# Nanobody mutations against a Dabb family protein from Oceanispirochaeta

Target, a Dabb family protein from Oceanispirochaeta (possibly one domain of it): MIKHVVMWTLKDKTKAEELKKAIDSMKGKISSLTDIECGINYNENADCDLVLISMHKTRQDLDAYQVDPIHKEVGVLIGGSVSSRHAVDFEY

Starting nanobody, numbered sequentially along the chain: QVQLVESGGGLVRTGGSLRLSCAASGSFTKVLAHKWYRQAPGLQREWIATIQMTGIIIYASSVEGRFTGSRENEETVYLYLNNLEPEDTAVYYCEVLGFENYKTYWGQGTQVTVSS

Modelled complex:
């Protein structure tokens, strides 16, 4: 099993709701995506504004998810809205 | 080069419905999403809905269940406003997100006025 964790800072924090809903909307729509959730930071002292946590059965499934048309379109929404990105992928 | 025209606004009574449209024309290399926003006098512009090319439509919590988006084609989308309330009175704007460098384009807006 693989977890893909991504944290972002947003150029405009008012976009957090839109981005969370876009990320959550992929749940159940991509066969290589086992589960996904998105959190909006509540702590004013934290480093990042938004987190994505996705789960995949295999490393190949994570690769397939990242090129899926649904993910690519959400990725464009995210990419236009963020000033930094940090990611960790790990087996569990 | 790229023109966005919102239409379908008007005056309606509380509980009424309207259909807004956003038509994009001109030179687009690729459209990735249409977005709807609204702005009431003296307030910040508020995101309402995003209509993705994949067919996924997401809504702000403030309008979910009352507003419905749809896509006719790559250039034209609609927003159906149902069960309108005076608080929905605003200028409604369409934004188009293009593939190239996240370039965005905005329309001039269409006024929606909801009377008691």
């Amino acid at each position: 099993m693989i977890k893909h964790v991504v944290m972002w800072t947003l150029k405009d924090k008012t976009k957090a709701e839109e981005l969370k809903k876009a990320i959550d909307s992929m749940k159940g729509k991509i066969s290589s995506l086992t589960d996904i959730e998105c959190g909006i930071n509540y702590n004013e002292n934290a480093d990042c504004d938004l987190v994505l946590i996705s789960m995949h059965k295999t490393r190949q499934d994570l690769d397939a998810y990242q090129v899926d048309p649904i993910h690519k379109e959400v990725g464009v929404l995210i990419g236009g809205s963020v000033s930094s990105r940090h990611a960790v992928d790990f087996e569990y | 080069q790229v023109q966005l025209v919102e239409s379908g606004g008007g005056l309606v009574r509380t509980g009424g419905s309207l259909r807004l449209s956003c038509a994009a024309s001109g030179s687009f290399t690729k459209v990735l999403a249409h977005k709807w926003y609204r702005q009431a006098p003296g307030l910040q512009r508020e995101w309402i809905a995003t209509i993705q090319m994949t067919g996924i439509i997401i809504y702000a919590s403030s309008v979910e269940g009352r507003f419905t988006g749809s896509r006719e084609n790559e250039e034209t989308v609609y927003l159906y406003l149902n069960n309108l309330e005076p608080e929905d009175t605003a200028v409604y704007y369409c934004e188009v997100l293009g593939f190239e460098n996240y370039k965005t384009y905005w329309g001039q807006g269409t006024q929606v006025t909801v009377s008691s």

All structures and binding effects described here are computed, and none has been checked by experiment.

## Design 1: p.Lys35Leu and p.Ile58Met

With p.Lys35Leu in CDR1 and p.Ile58Met in CDR2, the nanobody is predicted to bind much more weakly than the starting sequence, which remains the baseline. In that baseline, binder Lys35 packs against target Glu18 and forms a salt bridge with it, despite lying near the target's positively charged Lys15. Binder Ile58 rests on Glu18, Lys21 and Ala22 of the same target helix.

The mutant cannot be placed reliably on the target, so its contacts are unknown. Leucine has no charge to pair with glutamate, which makes the missing salt bridge a plausible cause. The longer, more flexible methionine could also contribute, and this design does not separate the two.

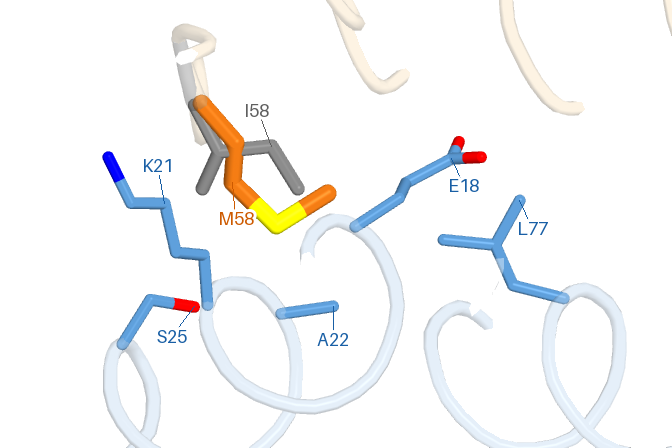
p.Ile58Met near target Glu18, Lys21 and Ala22, with the variant laid onto the baseline pose and the old side chain in gray, the new one in orange and target residues in blue. These views use one predicted model apiece and draw its polar contacts as dashes; a bond that most other predictions lack is treated as absent in the text.

## Design 2: p.Leu32Lys and p.Leu97Tyr

Predicted binding is essentially unchanged by p.Leu32Lys in CDR1 together with p.Leu97Tyr in CDR3, and neither is kept. Both original leucines lie against target Val76. Binder Lys32 retains that contact, presumably through the hydrocarbon part of its side chain, while Tyr97 packs on the neighboring target Leu77 instead. This hydrophobic patch appears to accept quite different side chains, although opposing effects of the two mutations could be canceling.

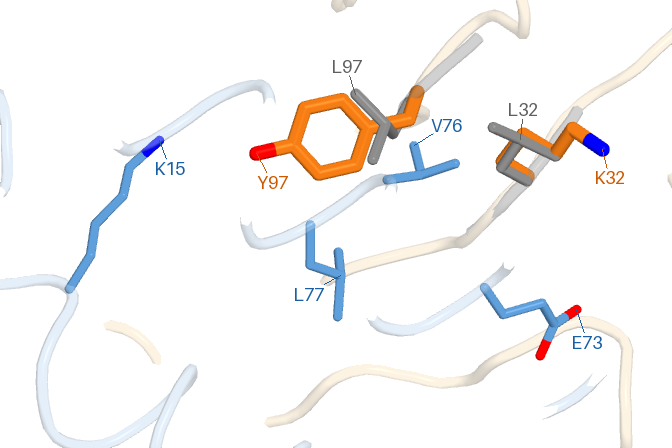
p.Leu97Tyr and p.Leu32Lys with target Lys15, Glu73, Val76 and Leu77.

## Design 3: p.Met53Ala

The CDR2 mutation p.Met53Ala has a neutral predicted effect, so the baseline stands. Binder Met53 hydrogen-bonds to target Glu73 through its backbone, whereas Ala53 only grazes that residue. Alanine has the same backbone groups, so the fading of the bond may reflect a small shift of the loop. Neither this bond nor the long methionine side chain seems essential.

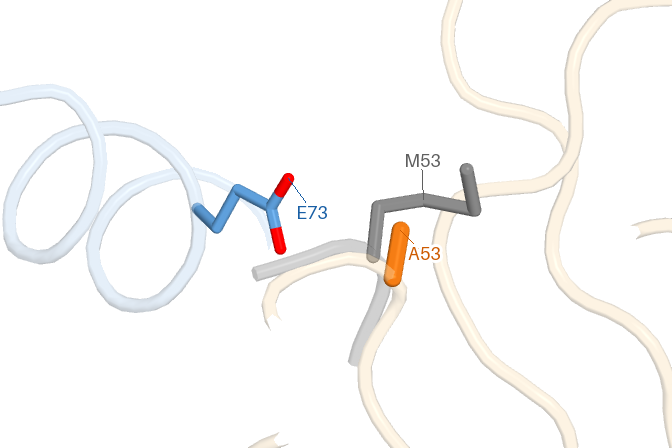
p.Met53Ala beside target Glu73.

## Design 4: p.Lys35His

On its own, p.Lys35His in CDR1 is predicted to destabilize the complex severely, and it is discarded. The baseline's salt bridge and packing between binder Lys35 and target Glu18 give way to a model with no dependable binding orientation.

Histidine is shorter and stiffer than lysine and mostly uncharged at neutral pH, so it is a poor substitute for an amine on a long, flexible chain. Since nothing else changes, this design establishes that position 35 is sensitive. The likely reason, which also fits the leucine of Design 1, is that Glu18 needs a positive partner within reach.

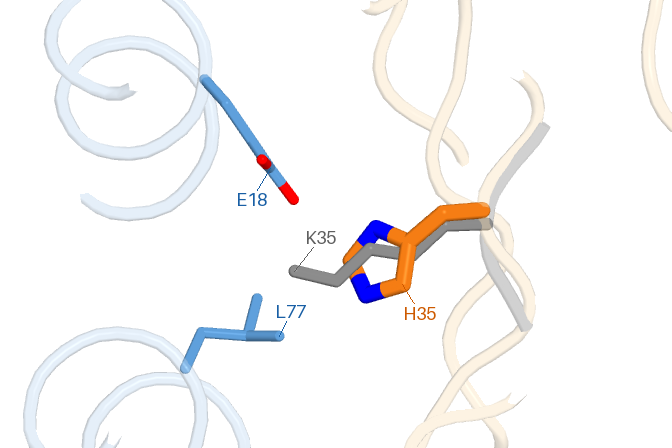
p.Lys35His with target Glu18 and Leu77.

## Design 5: p.Tyr102Trp

Introducing p.Tyr102Trp into CDR3 leaves predicted binding about where it was, and the mutation is not adopted. Binder Tyr102 covers target Val76, Gly79 and Gly80, where the glycines leave the helix backbone accessible to a flat ring. Tryptophan covers the same residues and adds a hydrogen bond to the backbone of Val76. That bond brings no evident benefit, perhaps because it only replaces one that water would otherwise make.

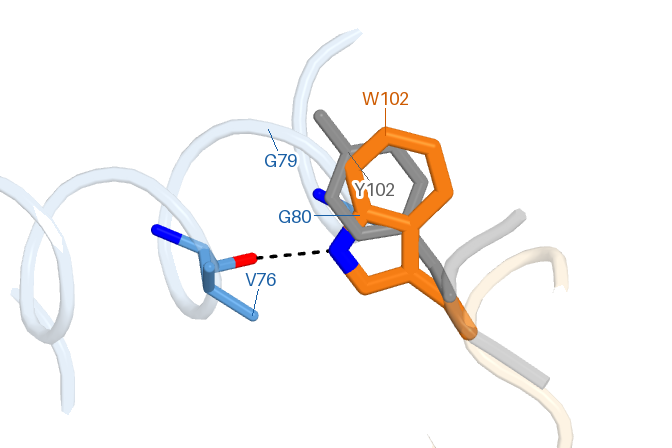
p.Tyr102Trp against target Val76, Gly79 and Gly80.

## Design 6: p.Leu97Gln and p.Tyr102Asp

The CDR3 pair p.Leu97Gln and p.Tyr102Asp is predicted to bind about as tightly as the baseline, which is retained. These polar replacements give up the packing of binder Leu97 on target Val76 and of Tyr102 on Val76, Gly79 and Gly80. Gln97 just brushes target Leu77, and Asp102 is scarcely in contact with Gly80.

Other contacts rearrange. Binder Phe99 settles on Val76, and Leu32 extends to target Glu73 and Leu77, while binder Gln52 stops packing on Glu73. Nearby hydrophobic side chains may therefore be compensating, or the original CDR3 contacts may contribute little.

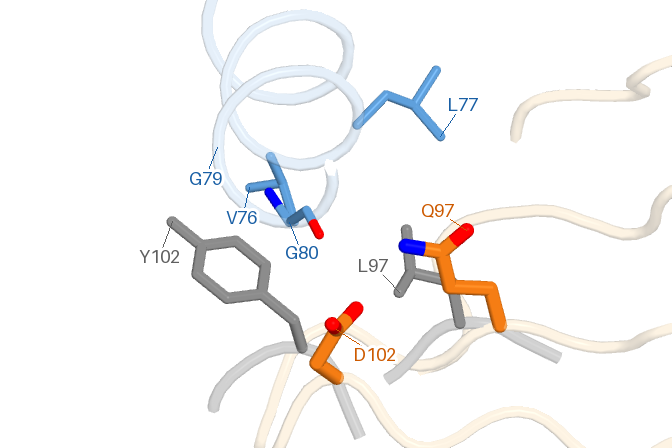
p.Tyr102Asp and p.Leu97Gln with target Val76, Leu77, Gly79 and Gly80.

## Design 7: p.Thr54Ser

With p.Thr54Ser in CDR2, the nanobody is predicted to bind more tightly, and this design becomes the baseline. Binder Thr54 packs on target Ile70 and Glu73 and hydrogen-bonds to Glu73 through both backbone and side chain. Serine keeps the hydroxyl and the hydrogen bonding but lacks the methyl group, and the packing disappears.

The contacts alone do not explain the gain. One possibility is that the unbranched side chain fits more easily against the helix, letting its polar groups meet the glutamate with better geometry.

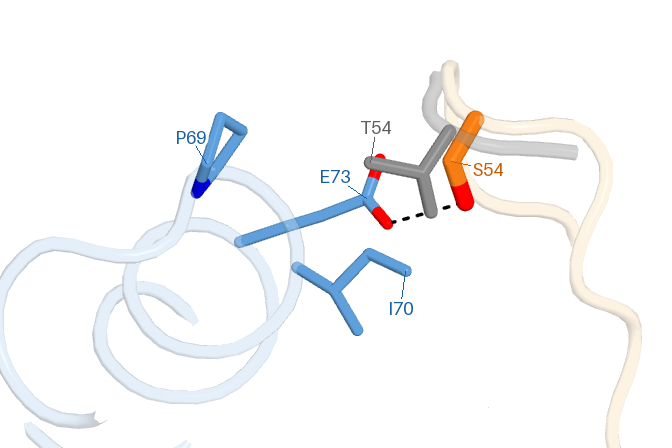
p.Thr54Ser near target Pro69, Ile70 and Glu73.

## Design 8: p.Ile58Thr

Adding p.Ile58Thr to CDR2 makes no appreciable difference to predicted binding, so the baseline with Ser54 continues unchanged. Where isoleucine spans target Glu18, Lys21 and Ala22, the smaller threonine packs only on Lys21. Binder Thr50 also loses its hydrogen bond to Glu18.

Across the interface, binder Gln52 gains a hydrogen bond to target Glu73, and Leu32 picks up packing on Glu73 and Leu77. These gains may offset the losses. Threonine also shares isoleucine's branching close to the backbone, which could help it fit.

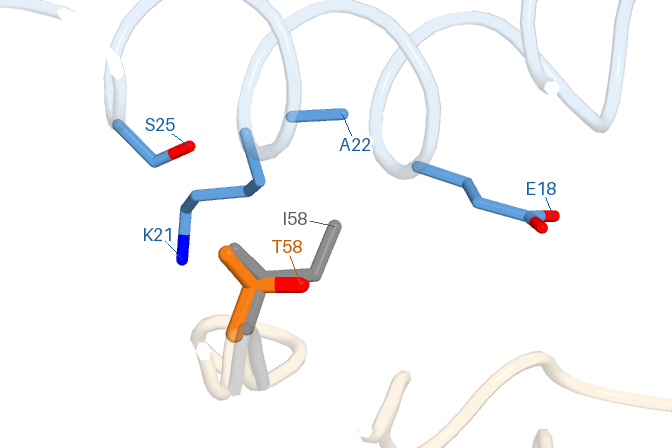
p.Ile58Thr with target Glu18, Lys21, Ala22 and Ser25.

## Design 9: p.Tyr102Gly

The predicted effect of p.Tyr102Gly in CDR3 is neutral, and tyrosine stays. In the current baseline, binder Tyr102 packs only on target Val76, and glycine makes no lasting contact with the target. Tryptophan, aspartate in a double mutant, and now the removal of the side chain are all tolerated. Position 102 thus appears to touch the target without supplying much of the predicted affinity.

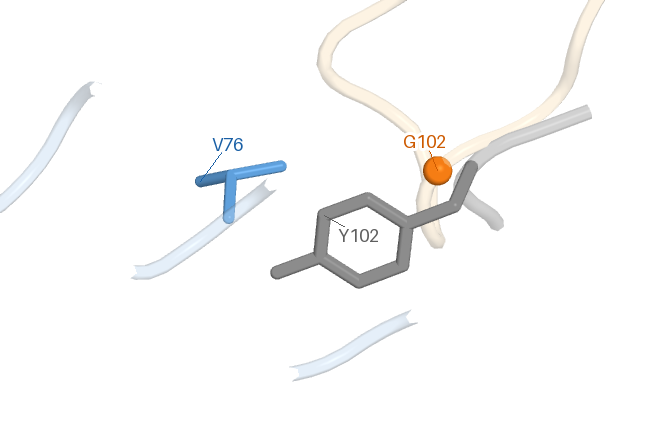
p.Tyr102Gly beside target Val76.

## Design 10: p.Gln52His and p.Ile58Leu

Predicted binding is far weaker when p.Gln52His and p.Ile58Leu are combined in CDR2, and both are dropped. Binder Gln52 packs on target Glu73, but histidine hardly reaches it. Leu58 keeps isoleucine's contacts with target Lys21 and Ala22 and loses the one with Glu18.

The disturbance spreads along the loop: binder Met53 loses its backbone hydrogen bond to Glu73, and Ile56 leaves Lys29, which sits in a target loop. Binder Leu32 gains packing on Glu73. Several of these losses are tolerated in earlier designs, so the damage may come from a poorer fit of CDR2 as a whole. It cannot be assigned to either mutation alone.

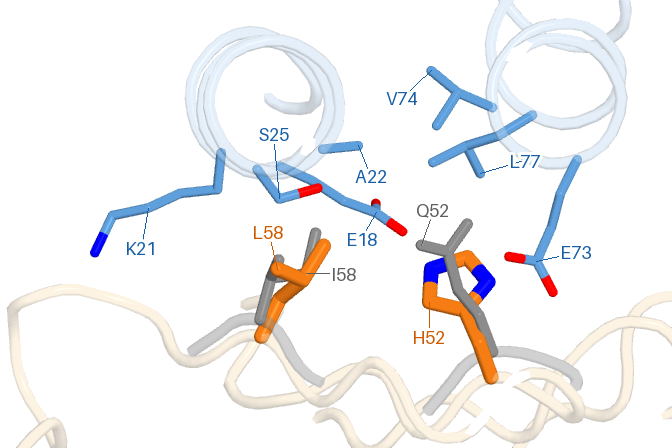
p.Ile58Leu and p.Gln52His among target Glu18, Lys21, Ala22, Glu73 and Leu77.

## Design 11: p.Lys35Ala and p.Ile58Trp

Together, p.Lys35Ala in CDR1 and p.Ile58Trp in CDR2 have a strongly negative predicted effect, leaving the baseline in place. No trustworthy arrangement of the complex emerges. Alanine cannot reproduce the salt bridge from binder Lys35 to target Glu18, and tryptophan may be too bulky for isoleucine's place on Glu18, Lys21 and Ala22. Replacing Lys35 alone is similarly damaging in Design 4, so this result says little about tryptophan itself.

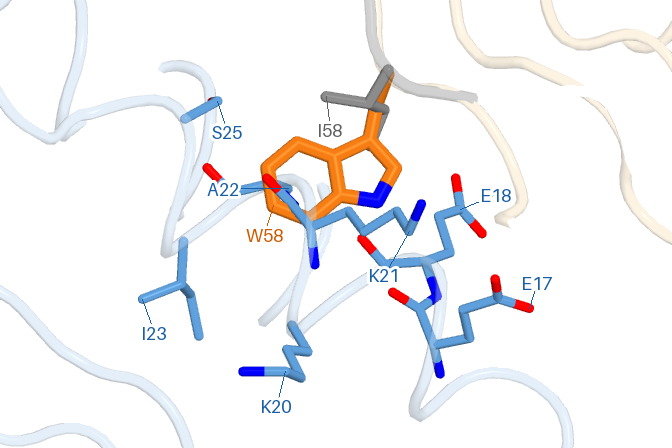
p.Ile58Trp near target Glu18, Lys21, Ala22 and Ser25, with the variant laid onto the baseline pose.

## Design 12: p.Gln52Phe and p.Phe99Ala

The combination of p.Gln52Phe in CDR2 and p.Phe99Ala in CDR3 is predicted to stabilize the complex, and both pass into the new baseline. Binder Gln52 packs only on target Glu73. Phenylalanine keeps that contact and also reaches Ala22 and Leu77, bridging nonpolar surfaces on the two target helices. Binder Phe99 has no persistent target contact, and its alanine replacement lightly touches Val76.

Elsewhere, binder Trp47 gains a hydrogen bond to target Glu18, and Leu97 gains packing on Leu77. Burial of the large, hydrophobic Phe52 ring is an attractive explanation, consistent with the limited contact of the smaller, more polar histidine in Design 10. Neither mutation is tested alone, however, so the gain belongs to the pair.

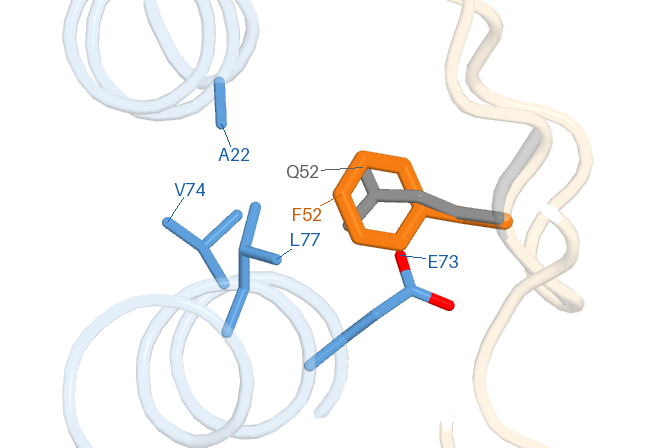
p.Gln52Phe with target Ala22, Glu73, Val74 and Leu77.

## Design 13: p.Leu32Asn

Predicted binding is stronger with p.Leu32Asn in CDR1, which joins Ser54, Phe52 and Ala99 in the baseline. Like leucine, binder Asn32 packs on target Val76, but it also hydrogen-bonds to the backbone of Glu73. Its short amide side chain can donate a bond to a backbone carbonyl, which leucine's cannot.

This added bond is the probable source of the gain. Polarity alone may not be enough, since the longer lysine in Design 2 packs on Val76 without making the bond, and that double mutant is neutral.

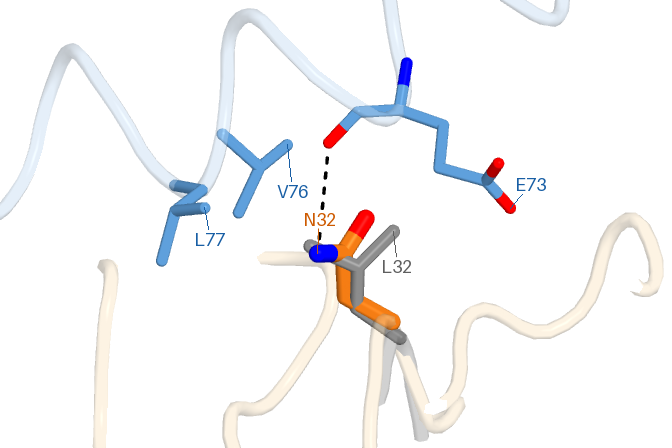
p.Leu32Asn with target Glu73, Val76 and Leu77.

## Design 14: p.Tyr59Ser

The nanobody carrying p.Tyr59Ser in CDR2 is predicted to bind much as the baseline does, and the mutation is set aside. Binder Tyr59 hydrogen-bonds to target Lys21 through its backbone, and serine does the same. Because the contact uses main-chain atoms, the aromatic ring appears dispensable for binding.

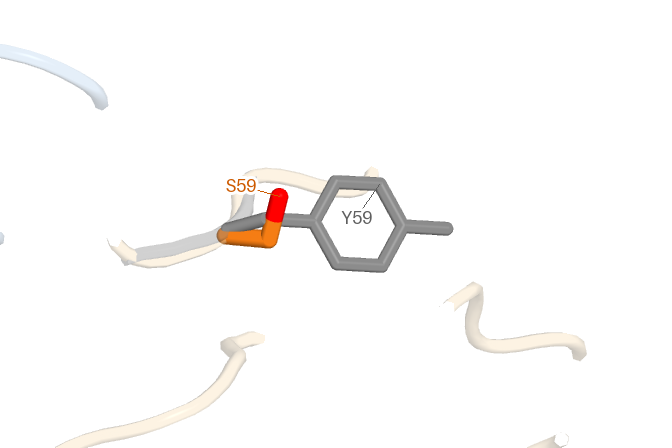
p.Tyr59Ser, with no target residue close enough to be drawn.

## Design 15: p.Tyr59Phe

At the same CDR2 position, p.Tyr59Phe has little predicted effect and is not carried forward. Removing the hydroxyl preserves the backbone hydrogen bond to target Lys21. Binder Lys35 loses its packing on target Glu18 but keeps the salt bridge, and binder Met53 loses its backbone bond to Glu73. The result supports the view that charge pairing matters more than packing at position 35.

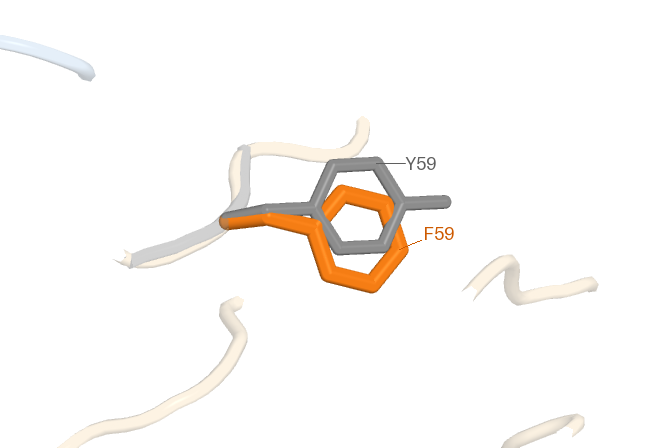
p.Tyr59Phe, shown without target residues because none lies near enough.

## Design 16: p.Ile58Arg

With p.Ile58Arg in CDR2, the nanobody is predicted to bind more weakly, so isoleucine is retained. Arginine stays on target Lys21 but trades the contacts with Glu18 and Ala22 for one with Ser25, bringing its positive charge close to target Lys29. Threonine gives up the same packing without a clear penalty in Design 8. Charge repulsion, perhaps together with arginine's length, is therefore the more likely cause.

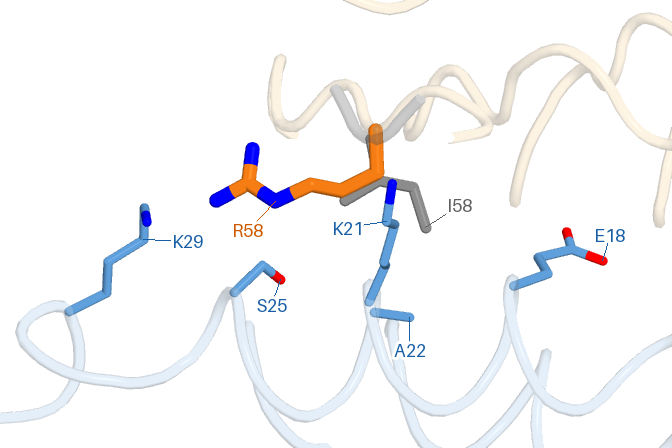
p.Ile58Arg with target Glu18, Lys21, Ala22, Ser25 and Lys29.

## The final design and what this target wants

The best design overall is Design 13, which carries p.Leu32Asn, p.Gln52Phe, p.Thr54Ser and p.Phe99Ala. It is predicted to bind much more tightly than the starting nanobody, through a confidently modeled interface.

Final sequence: QVQLVESGGGLVRTGGSLRLSCAASGSFTKVNAHKWYRQAPGLQREWIATIFMSGIIIYASSVEGRFTGSRENEETVYLYLNNLEPEDTAVYYCEVLGAENYKTYWGQGTQVTVSS

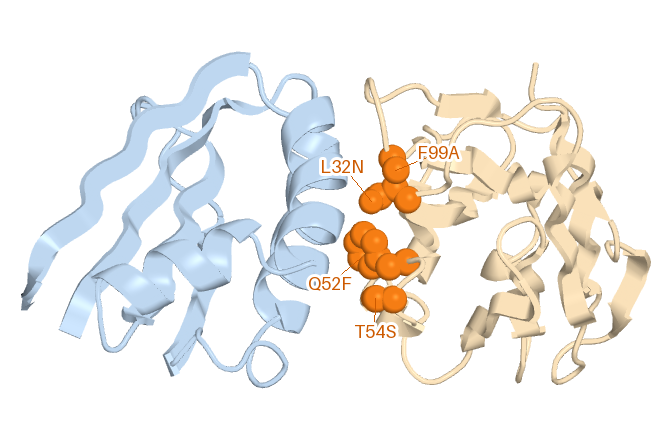
The whole final complex, with the target in pale blue, the binder in pale orange and the side chains that differ from the start as orange spheres.

Along the target helix bearing Glu18, the predictions favor lysine at binder position 35, where it forms a salt bridge, and a compact, uncharged residue such as isoleucine or threonine at 58. Binder Trp47 and Thr50 also hydrogen-bond to Glu18, Ser61 bonds to target Glu17 and Lys21, and Glu64 pairs with Lys21. These supporting positions are never mutated, so their importance is untested.

Around target Glu73, the predictions favor small hydrogen-bonding side chains: serine at binder position 54 for the glutamate itself, and asparagine at 32 for its backbone. Between the helices, they favor phenylalanine at 52 against target Ala22 and Leu77, supported only in combination with alanine at 99. Binder positions 53, 59, 97 and 102 tolerate the substitutions tried, with no predicted gain.

The changes to avoid, on these predictions, are replacing binder Lys35, combining His52 with Leu58, and putting a long, positively charged side chain at 58, next to the target's Lys21 and Lys29.